Side-chain changes in a minibinder against a bacteriophage CI repressor domain protein

The surface covered by the binder was largely helical, with a stretch of hydrophobic side chains bordered by charged residues and loops. It belonged to a bacterial protein containing a bacteriophage CI repressor helix-turn-helix domain. All structures and outcomes here were computed rather than measured, so every binding effect is a prediction.

Target sequence: MPRKYSDINEIARRIIALSALYPTNRAFLDKCGITNHSLITDLKKRRIKNPGADILVKVVKGSGCSGSWLLTGHGNMFDKATTYIEEEVGVSYIMIKETSNLIDEFEKRIESDDCELTDDLQLKISKLMVKILERRMAKELQ

Starting binder, 87 residues: SEEEEEMVEEAEILFRLVILLLKLLRKRVKKVGPEVSEEIREFLEENTEESIIERIAESENKEEVYDIFEDIREKAKKVNIIVKSLS

Predicted structure:
Amino acid sequence: MPRKYSDINEIARRIIALSALYPTNRAFLDKCGITNHSLITDLKKRRIKNPGADILVKVVKGSGCSGSWLLTGHGNMFDKATTYIEEEVGVSYIMIKETSNLIDEFEKRIESDDCELTDDLQLKISKLMVKILERRMAKELQ
Amino acid sequence: SEEEEEMVEEAEILFRLVILLLKLLRKRVKKVGPEVSEEIREFLEENTEESIIERIAESENKEEVYDIFEDIREKAKKVNIIVKSLS
Repeated sequence: MPRKYSDINEIARRIIALSALYPTNRAFLDKCGITNHSLITDLKKRRIKNPGADILVKVVKGSGCSGSWLLTGHGNMFDKATTYIEEEVGVSYIMIKETSNLIDEFEKRIESDDCELTDDLQLKISKLMVKILERRMAKELQ
Repeated sequence: SEEEEEMVEEAEILFRLVILLLKLLRKRVKKVGPEVSEEIREFLEENTEESIIERIAESENKEEVYDIFEDIREKAKKVNIIVKSLS
């Protein structure tokens, strides 16, 4: 039971979480086509209790999140099908696309009852996270 | 911009990886059963997908989001070592 923003509407909290994955609130809002540039701040400050349906549709379309998750909290934030983003960004795009394919494979293996994969798979997942985190930090130092 | 989209994609991938890491750990804990310490149970209870989403939402900048993912990865690694020693 989180205490830091327990008074914020659950849907609003999920929108705030989605926005936090973007470099800035403006980047998130621009991607979603939302012209109220203070939306995220207004949700955090409880100036807006419930976002309207038009905002929710824009968030789903812009962020690629699961509409079911956004509305109910049930399921994953990103559907397996909706986390595959097809964009050409040179080497970075190739690495991200390959990692996304590996994630799909890992999810299939985890959902099976084959328990003997956990040691090897755990290590692979952890190493992928380190690789991405270290690469991001190297870019920020440039 | 391309860099902004890349950062979003990286964050999405990291989020999915953290969730997978925790799912695997929960499966291992379930197989070990009642001998798992309260500390390990509390770690898993505190790091549900919903709780992680809330930590991300409360972050003030992108660096904090990456720190959340690394913090969970490190702790999950330590917990995994303990769980392996029980089996």

Each step altered the incumbent, the best design up to that point, and was compared with it. Changes always refer to the binder, and three-letter residue names refer to the target unless marked as the binder's.

The first step changed glutamate 54 to isoleucine in helix 3 and arginine 73 to threonine in helix 4. The glutamate had touched Tyr5 and formed a salt bridge with Arg13; the arginine had hydrogen-bonded to Ser126 and lain against Met129 and Val130. Of note, the pair weakened predicted affinity and was dropped. The model could not place this variant reliably, so its contacts were unknown and neither change could be singled out.

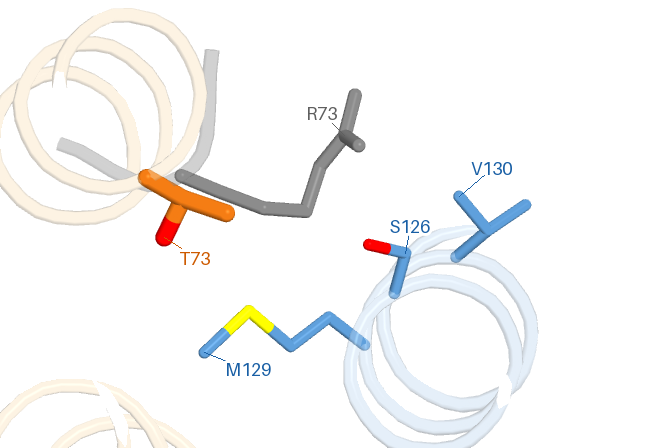
Arginine 73 to threonine near Ser126, Met129 and Val130, with the old side chain gray, the new one orange and target residues blue. These views use one predicted model apiece and draw its polar contacts as dashes; the text follows the consensus of the predictions, so the two can differ.

Next came isoleucine 13 to leucine in helix 1, where the isoleucine had met Ile96, Thr99, Ile103 and Ile132. For this variant, predicted affinity rose, and it became the incumbent. Leucine kept those neighbors and added Ser100. Moving the branch point away from the backbone probably suited both the helix and this mostly hydrophobic patch.

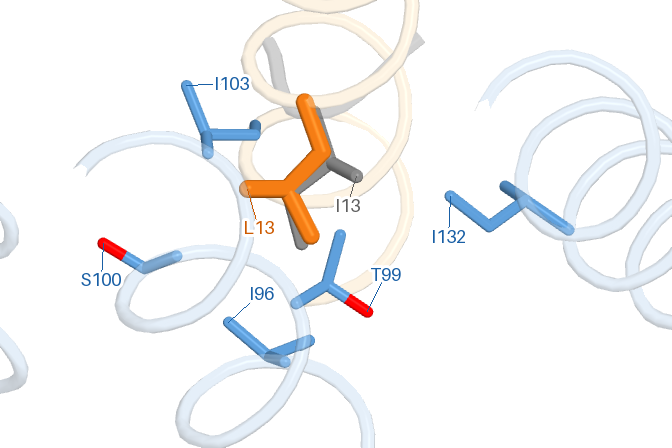
Isoleucine 13 to leucine among Ile96, Thr99, Ser100, Ile103 and Ile132.

Valine 18 to isoleucine enlarged a helix 1 residue that rested on Met129. Here the change lowered modeled binding and was set aside. Isoleucine found no additional partner, while binder Glu3 and Glu10 lost salt bridges to Arg136, although the latter gained one to Lys139. The extra carbon may have nudged the helix.

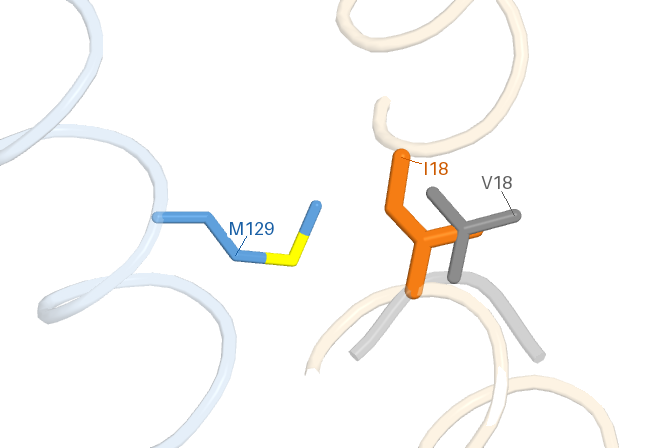
Valine 18 to isoleucine beside Met129.

Glutamate 12 to leucine was paired with arginine 16 to leucine, both in helix 1. The glutamate had touched Phe78; the arginine had contacted Ile103, hydrogen-bonded to Ser100 and paired with Asp104. Together they weakened predicted affinity, and the incumbent stayed. Both leucines found hydrophobic neighbors, including Phe78, but the binder shifted on the target. The new packing apparently did not make up for the lost polar bonds.

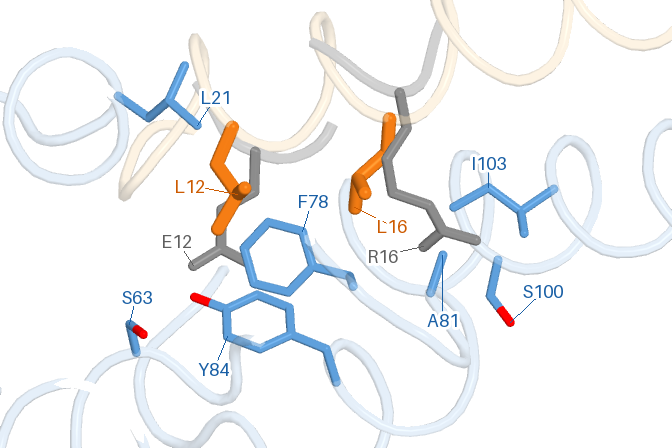
Glutamate 12 to leucine and arginine 16 to leucine near Leu21, Phe78, Ser100 and Ile103.

In helix 4, tyrosine 66 to phenylalanine was combined with asparagine 80 to tyrosine. The old tyrosine had lain against Leu133 and Arg136, and the asparagine had hydrogen-bonded to Gln122. For this variant, predicted affinity rose sharply, and both changes were carried forward. Phenylalanine kept the same partners, while the new tyrosine spanned Gln122 and Asp119 and hydrogen-bonded to the latter. That longer reach was a plausible cause, though this step could not divide the credit.

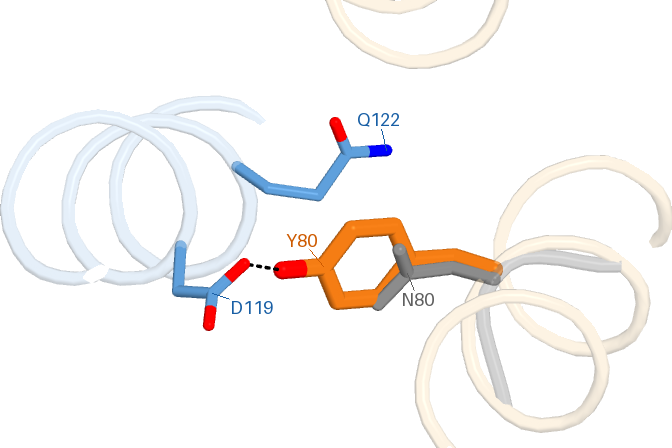
Asparagine 80 to tyrosine beside Asp119 and Gln122.

Glutamate 12 to methionine was then tried alone, at the contact with Phe78. Here modeled binding fell, and the glutamate was retained. Methionine still touched Phe78, but binder Leu17 lost Phe106 and binder Leu24 lost Thr118. Neither hydrophobic replacement at position 12 had helped, though the local contacts did not explain why.

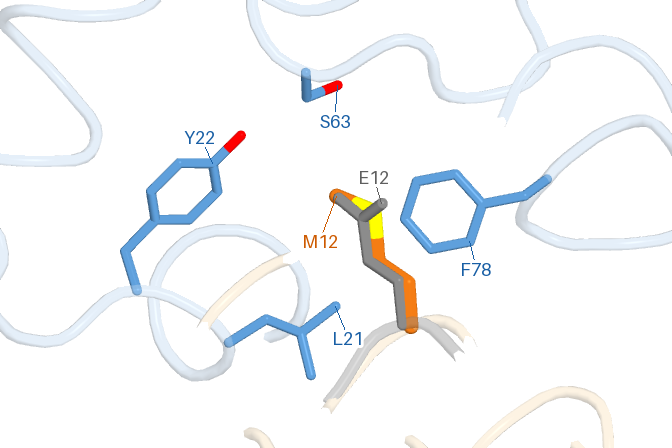
Glutamate 12 to methionine near Leu21, Tyr22, Ser63 and Phe78.

Valine 8 to isoleucine altered a helix 1 contact with Tyr22. The change left predicted affinity about as it was and was not kept. Isoleucine touched the same ring, suggesting that added bulk had little to offer there.

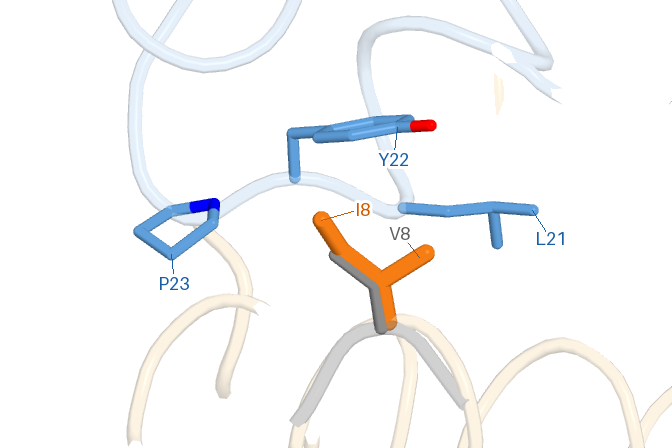
Valine 8 to isoleucine near Leu21, Tyr22 and Pro23.

Phenylalanine 15 to leucine in helix 1 accompanied lysine 62 to glutamine in helix 4. The phenylalanine had touched Met77; the lysine had lain along Tyr22 and Pro23, hydrogen-bonding to the backbone of Ala20 and Tyr22. For this variant, predicted affinity stayed level, so the incumbent remained. Leucine still reached Met77, and glutamine bonded to the Leu21 backbone instead, so both seemed adequate substitutes.

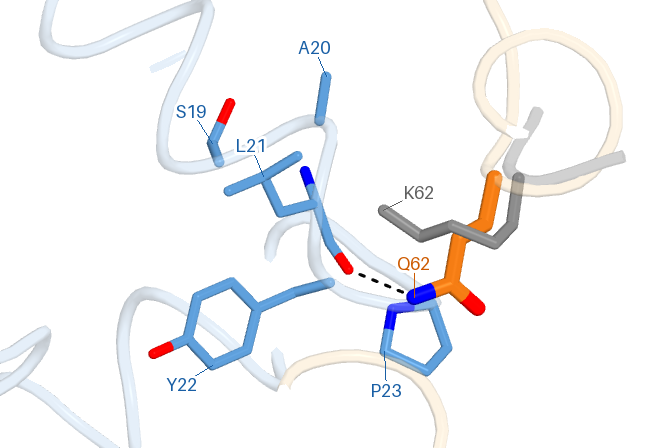
Lysine 62 to glutamine beside Ala20, Leu21, Tyr22 and Pro23.

Valine 8 to serine and glutamate 9 to leucine replaced helix 1 residues touching Tyr22 and Ile96, respectively. Here the pair kept modeled binding steady and was not adopted. Serine still met Tyr22, and leucine added Ile85 and Tyr93. Binder Arg16 lost its hydrogen bond to Ser100, so gains and losses may have canceled.

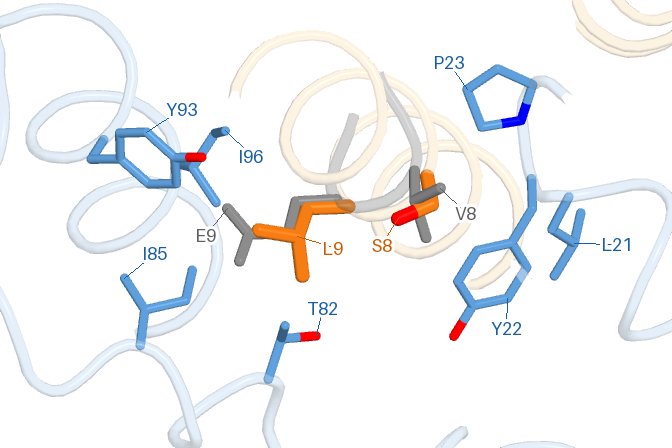
Valine 8 to serine and glutamate 9 to leucine near Tyr22, Ile85, Tyr93 and Ile96.

Leucine 21 to glutamine put a polar group in helix 1 where leucine had met Gln122, Ile125 and Ser126. Predicted affinity was essentially unchanged, and the leucine stayed. Glutamine only grazed those residues and Met129, which suggested that close packing at this partly polar spot contributed little.

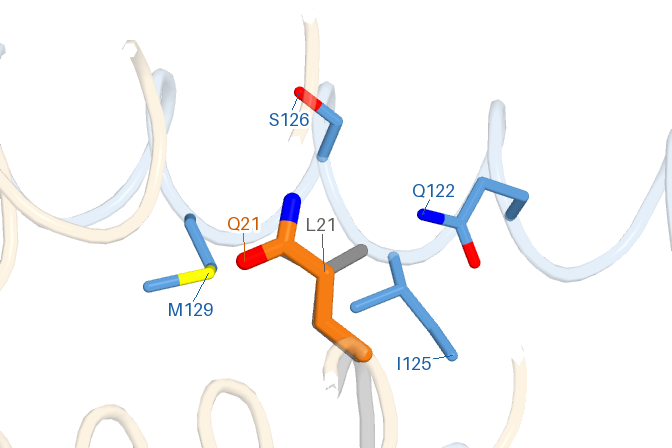
Leucine 21 to glutamine near Gln122, Ile125, Ser126 and Met129.

Lysine 27 to arginine in helix 1 came with glutamate 54 to arginine. The lysine had hydrogen-bonded to the backbone of Ile110, Glu111 and Ser112, and the glutamate had touched Tyr5. For this variant, predicted affinity fell, and both changes were discarded. Binder Arg27 gained a salt bridge to Asp113 but kept only the Ile110 backbone bond, while binder Arg54 sat near the like charge of Arg13. Either the lost bonds or the repulsion could have been responsible.

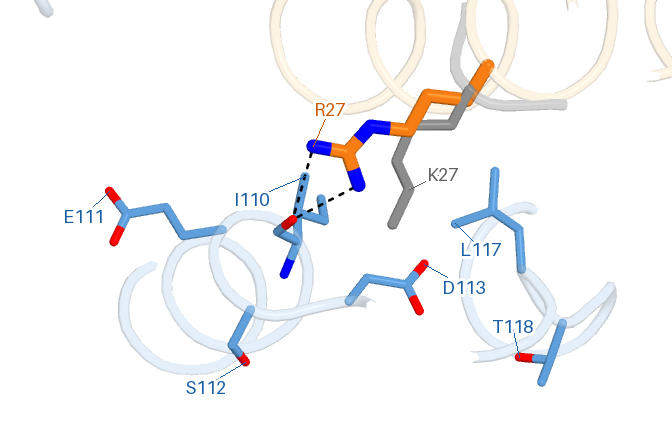
Lysine 27 to arginine near Ile110, Glu111, Ser112, Asp113 and Leu117.

Glutamate 9 to lysine was joined by glutamate 10 to valine in helix 1. The former had touched Ile96; the latter had met Ile132 and formed salt bridges with Arg135, Arg136 and Lys139. Here the pair lowered modeled binding and was dropped. Lysine added a bond to the Thr83 backbone, but valine merely brushed Ile132. Removing an acid from that basic cluster was the likelier cost, although it was not tested alone.

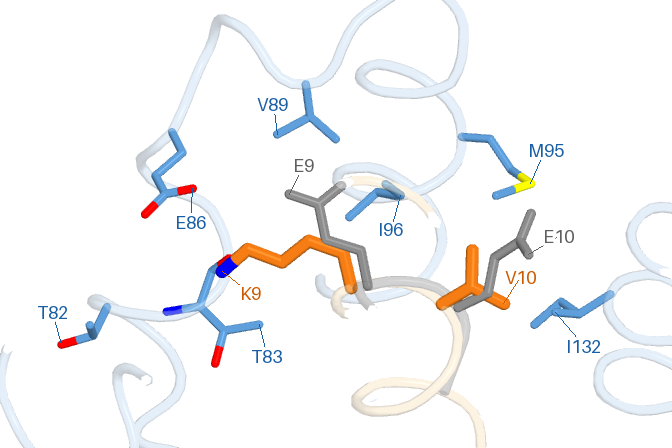
Glutamate 9 to lysine and glutamate 10 to valine near Thr83, Ile96 and Ile132.

Methionine 7 to lysine changed a helix 1 residue lying against Pro23 and Arg136. It left predicted affinity about the same and was not kept. Lysine lost Pro23 but stayed beside Arg136 despite their like charges, perhaps because solvent screened the repulsion.

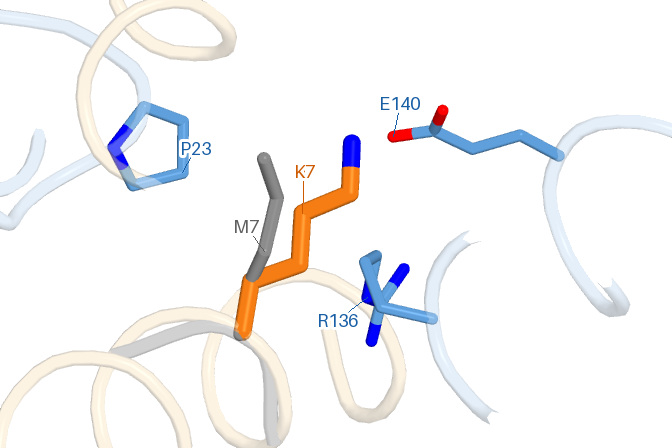
Methionine 7 to lysine near Pro23, Arg136 and Glu140.

Tyrosine 80 to leucine replaced the ring that covered Gln122 and hydrogen-bonded to Asp119. For this variant, predicted affinity fell steeply, and the tyrosine stayed. Leucine touched only Gln122, as asparagine had. With binder Phe66 still present, this isolated the value of the tyrosine, probably its reach to Asp119.

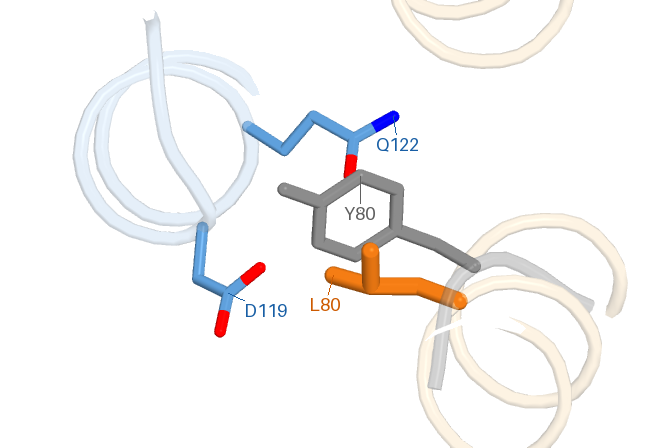
Tyrosine 80 to leucine beside Asp119 and Gln122.

Leucine 24 to methionine altered a helix 1 residue seated among Ile110, Thr118, Leu121 and Gln122. Here the change greatly lowered modeled binding and was rejected. Methionine missed Thr118, and binder Lys27 and Lys31 lost contacts with Glu111 and Cys115. The branched leucine presumably filled this pocket better than a flexible, unbranched chain.

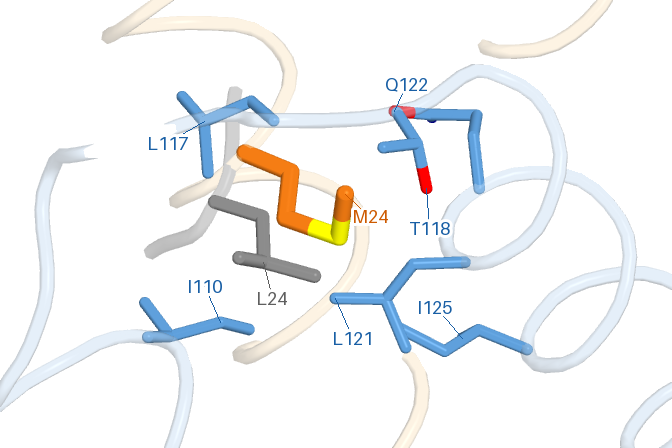
Leucine 24 to methionine among Ile110, Thr118, Leu121 and Gln122.

Glutamate 49 to glycine removed a helix 3 side chain that had only skimmed Trp69, Gly75, Asn76 and Met77. The change weakened predicted affinity and was not adopted. Glycine made no lasting contact. Such faint interactions hardly explained the loss; glycine may instead have loosened the helix.

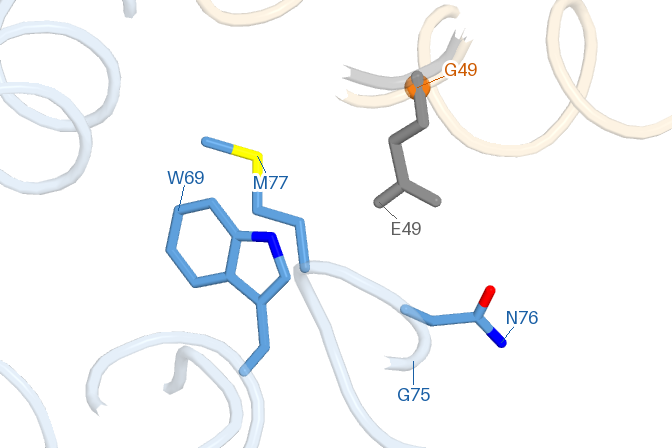
Glutamate 49 to glycine near Trp69, Gly75, Asn76 and Met77.

Leucine 21 to phenylalanine returned to the site by Gln122, Ile125 and Ser126. For this variant, predicted affinity dropped sharply, and the incumbent stood. The ring reached Met129 but left Ser126, and binder Leu17, Leu24 and Lys27 each lost a contact. Since glutamine had been tolerated, the likely problem was rigid bulk displacing the helix.

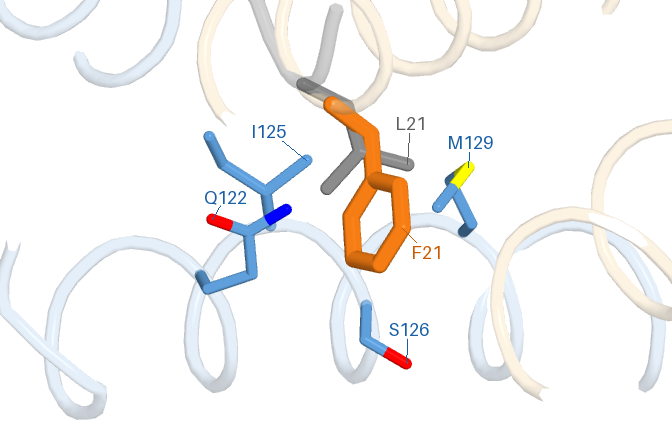
Leucine 21 to phenylalanine near Gln122, Ile125, Ser126 and Met129.

Lysine 62 to serine and glutamate 70 to glutamine were made together in helix 4. The lysine had bonded to the Ala20 and Tyr22 backbone, and the glutamate had touched Leu133. Here the pair kept modeled binding steady and was not carried forward. Glutamine retained Leu133, while serine scarcely reached Ala20, suggesting that the lysine's hydrogen bonds were dispensable.

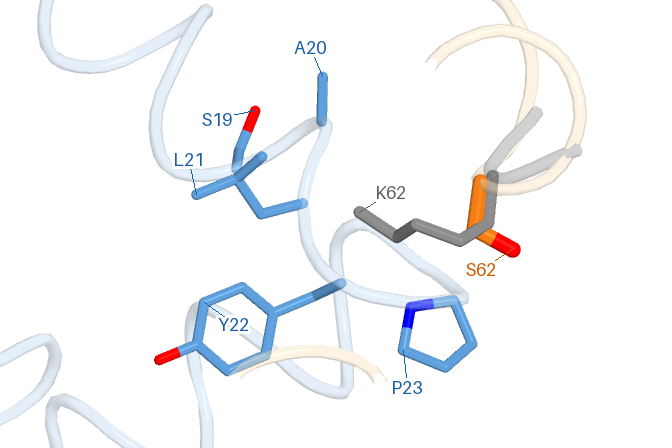
Lysine 62 to serine near Ala20, Leu21, Tyr22 and Pro23.

Leucine 14 to phenylalanine enlarged a helix 1 residue set against Met129, Ile132 and Leu133. The change strongly weakened predicted affinity and was discarded. The ring had the same partners, but binder Glu3 lost its salt bridge to Arg136 and binder Leu17 lost Phe106. The site was probably already full.

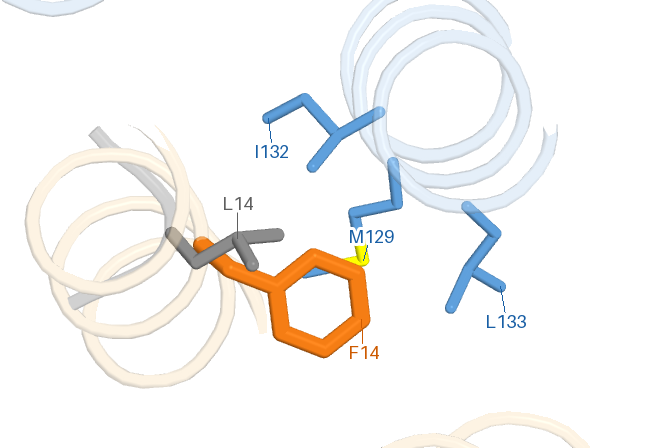
Leucine 14 to phenylalanine against Met129, Ile132 and Leu133.

The best design overall carried isoleucine 13 to leucine, tyrosine 66 to phenylalanine and asparagine 80 to tyrosine. It was predicted to bind far better than the start, with a confidently modeled interface.

Final binder: SEEEEEMVEEAELLFRLVILLLKLLRKRVKKVGPEVSEEIREFLEENTEESIIERIAESENKEEVFDIFEDIREKAKKVYIIVKSLS

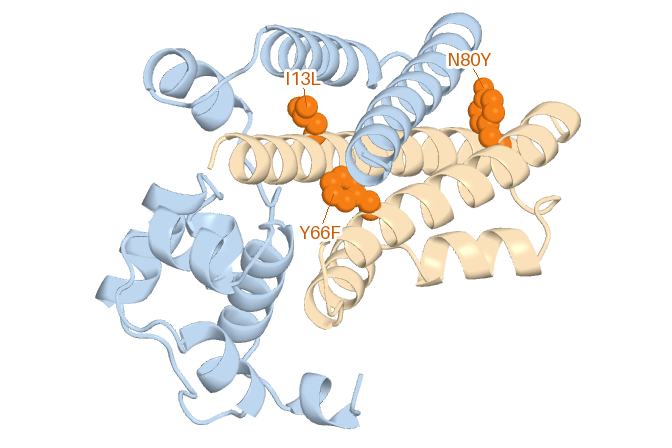
The whole final complex, with the target pale blue, the binder pale orange and side chains that differ from the start as orange spheres.

The predictions favored closely fitted aliphatic side chains along binder helix 1: leucine at 13 against Ile96 and Ile103, leucine at 14 and valine at 18 against Met129, and leucine at 24 between Ile110 and Leu121. In helix 4 they favored tyrosine at 80, long enough to cover Gln122 and hydrogen-bond to Asp119. They also supported keeping binder Glu12 and Glu49 and, less certainly because these were only changed in pairs, binder Glu10 facing the basic cluster, Arg16 by Asp104, Lys27 at the Ile110 to Ser112 backbone, Glu54 near Arg13 and Arg73 by Ser126. Binder positions 7, 8, 15, 62 and 70 tolerated the substitutes tried. The changes to avoid, by these predictions, were phenylalanine at 14 or 21, methionine at 12 or 24, isoleucine at 18, leucine at 80 and glycine at 49.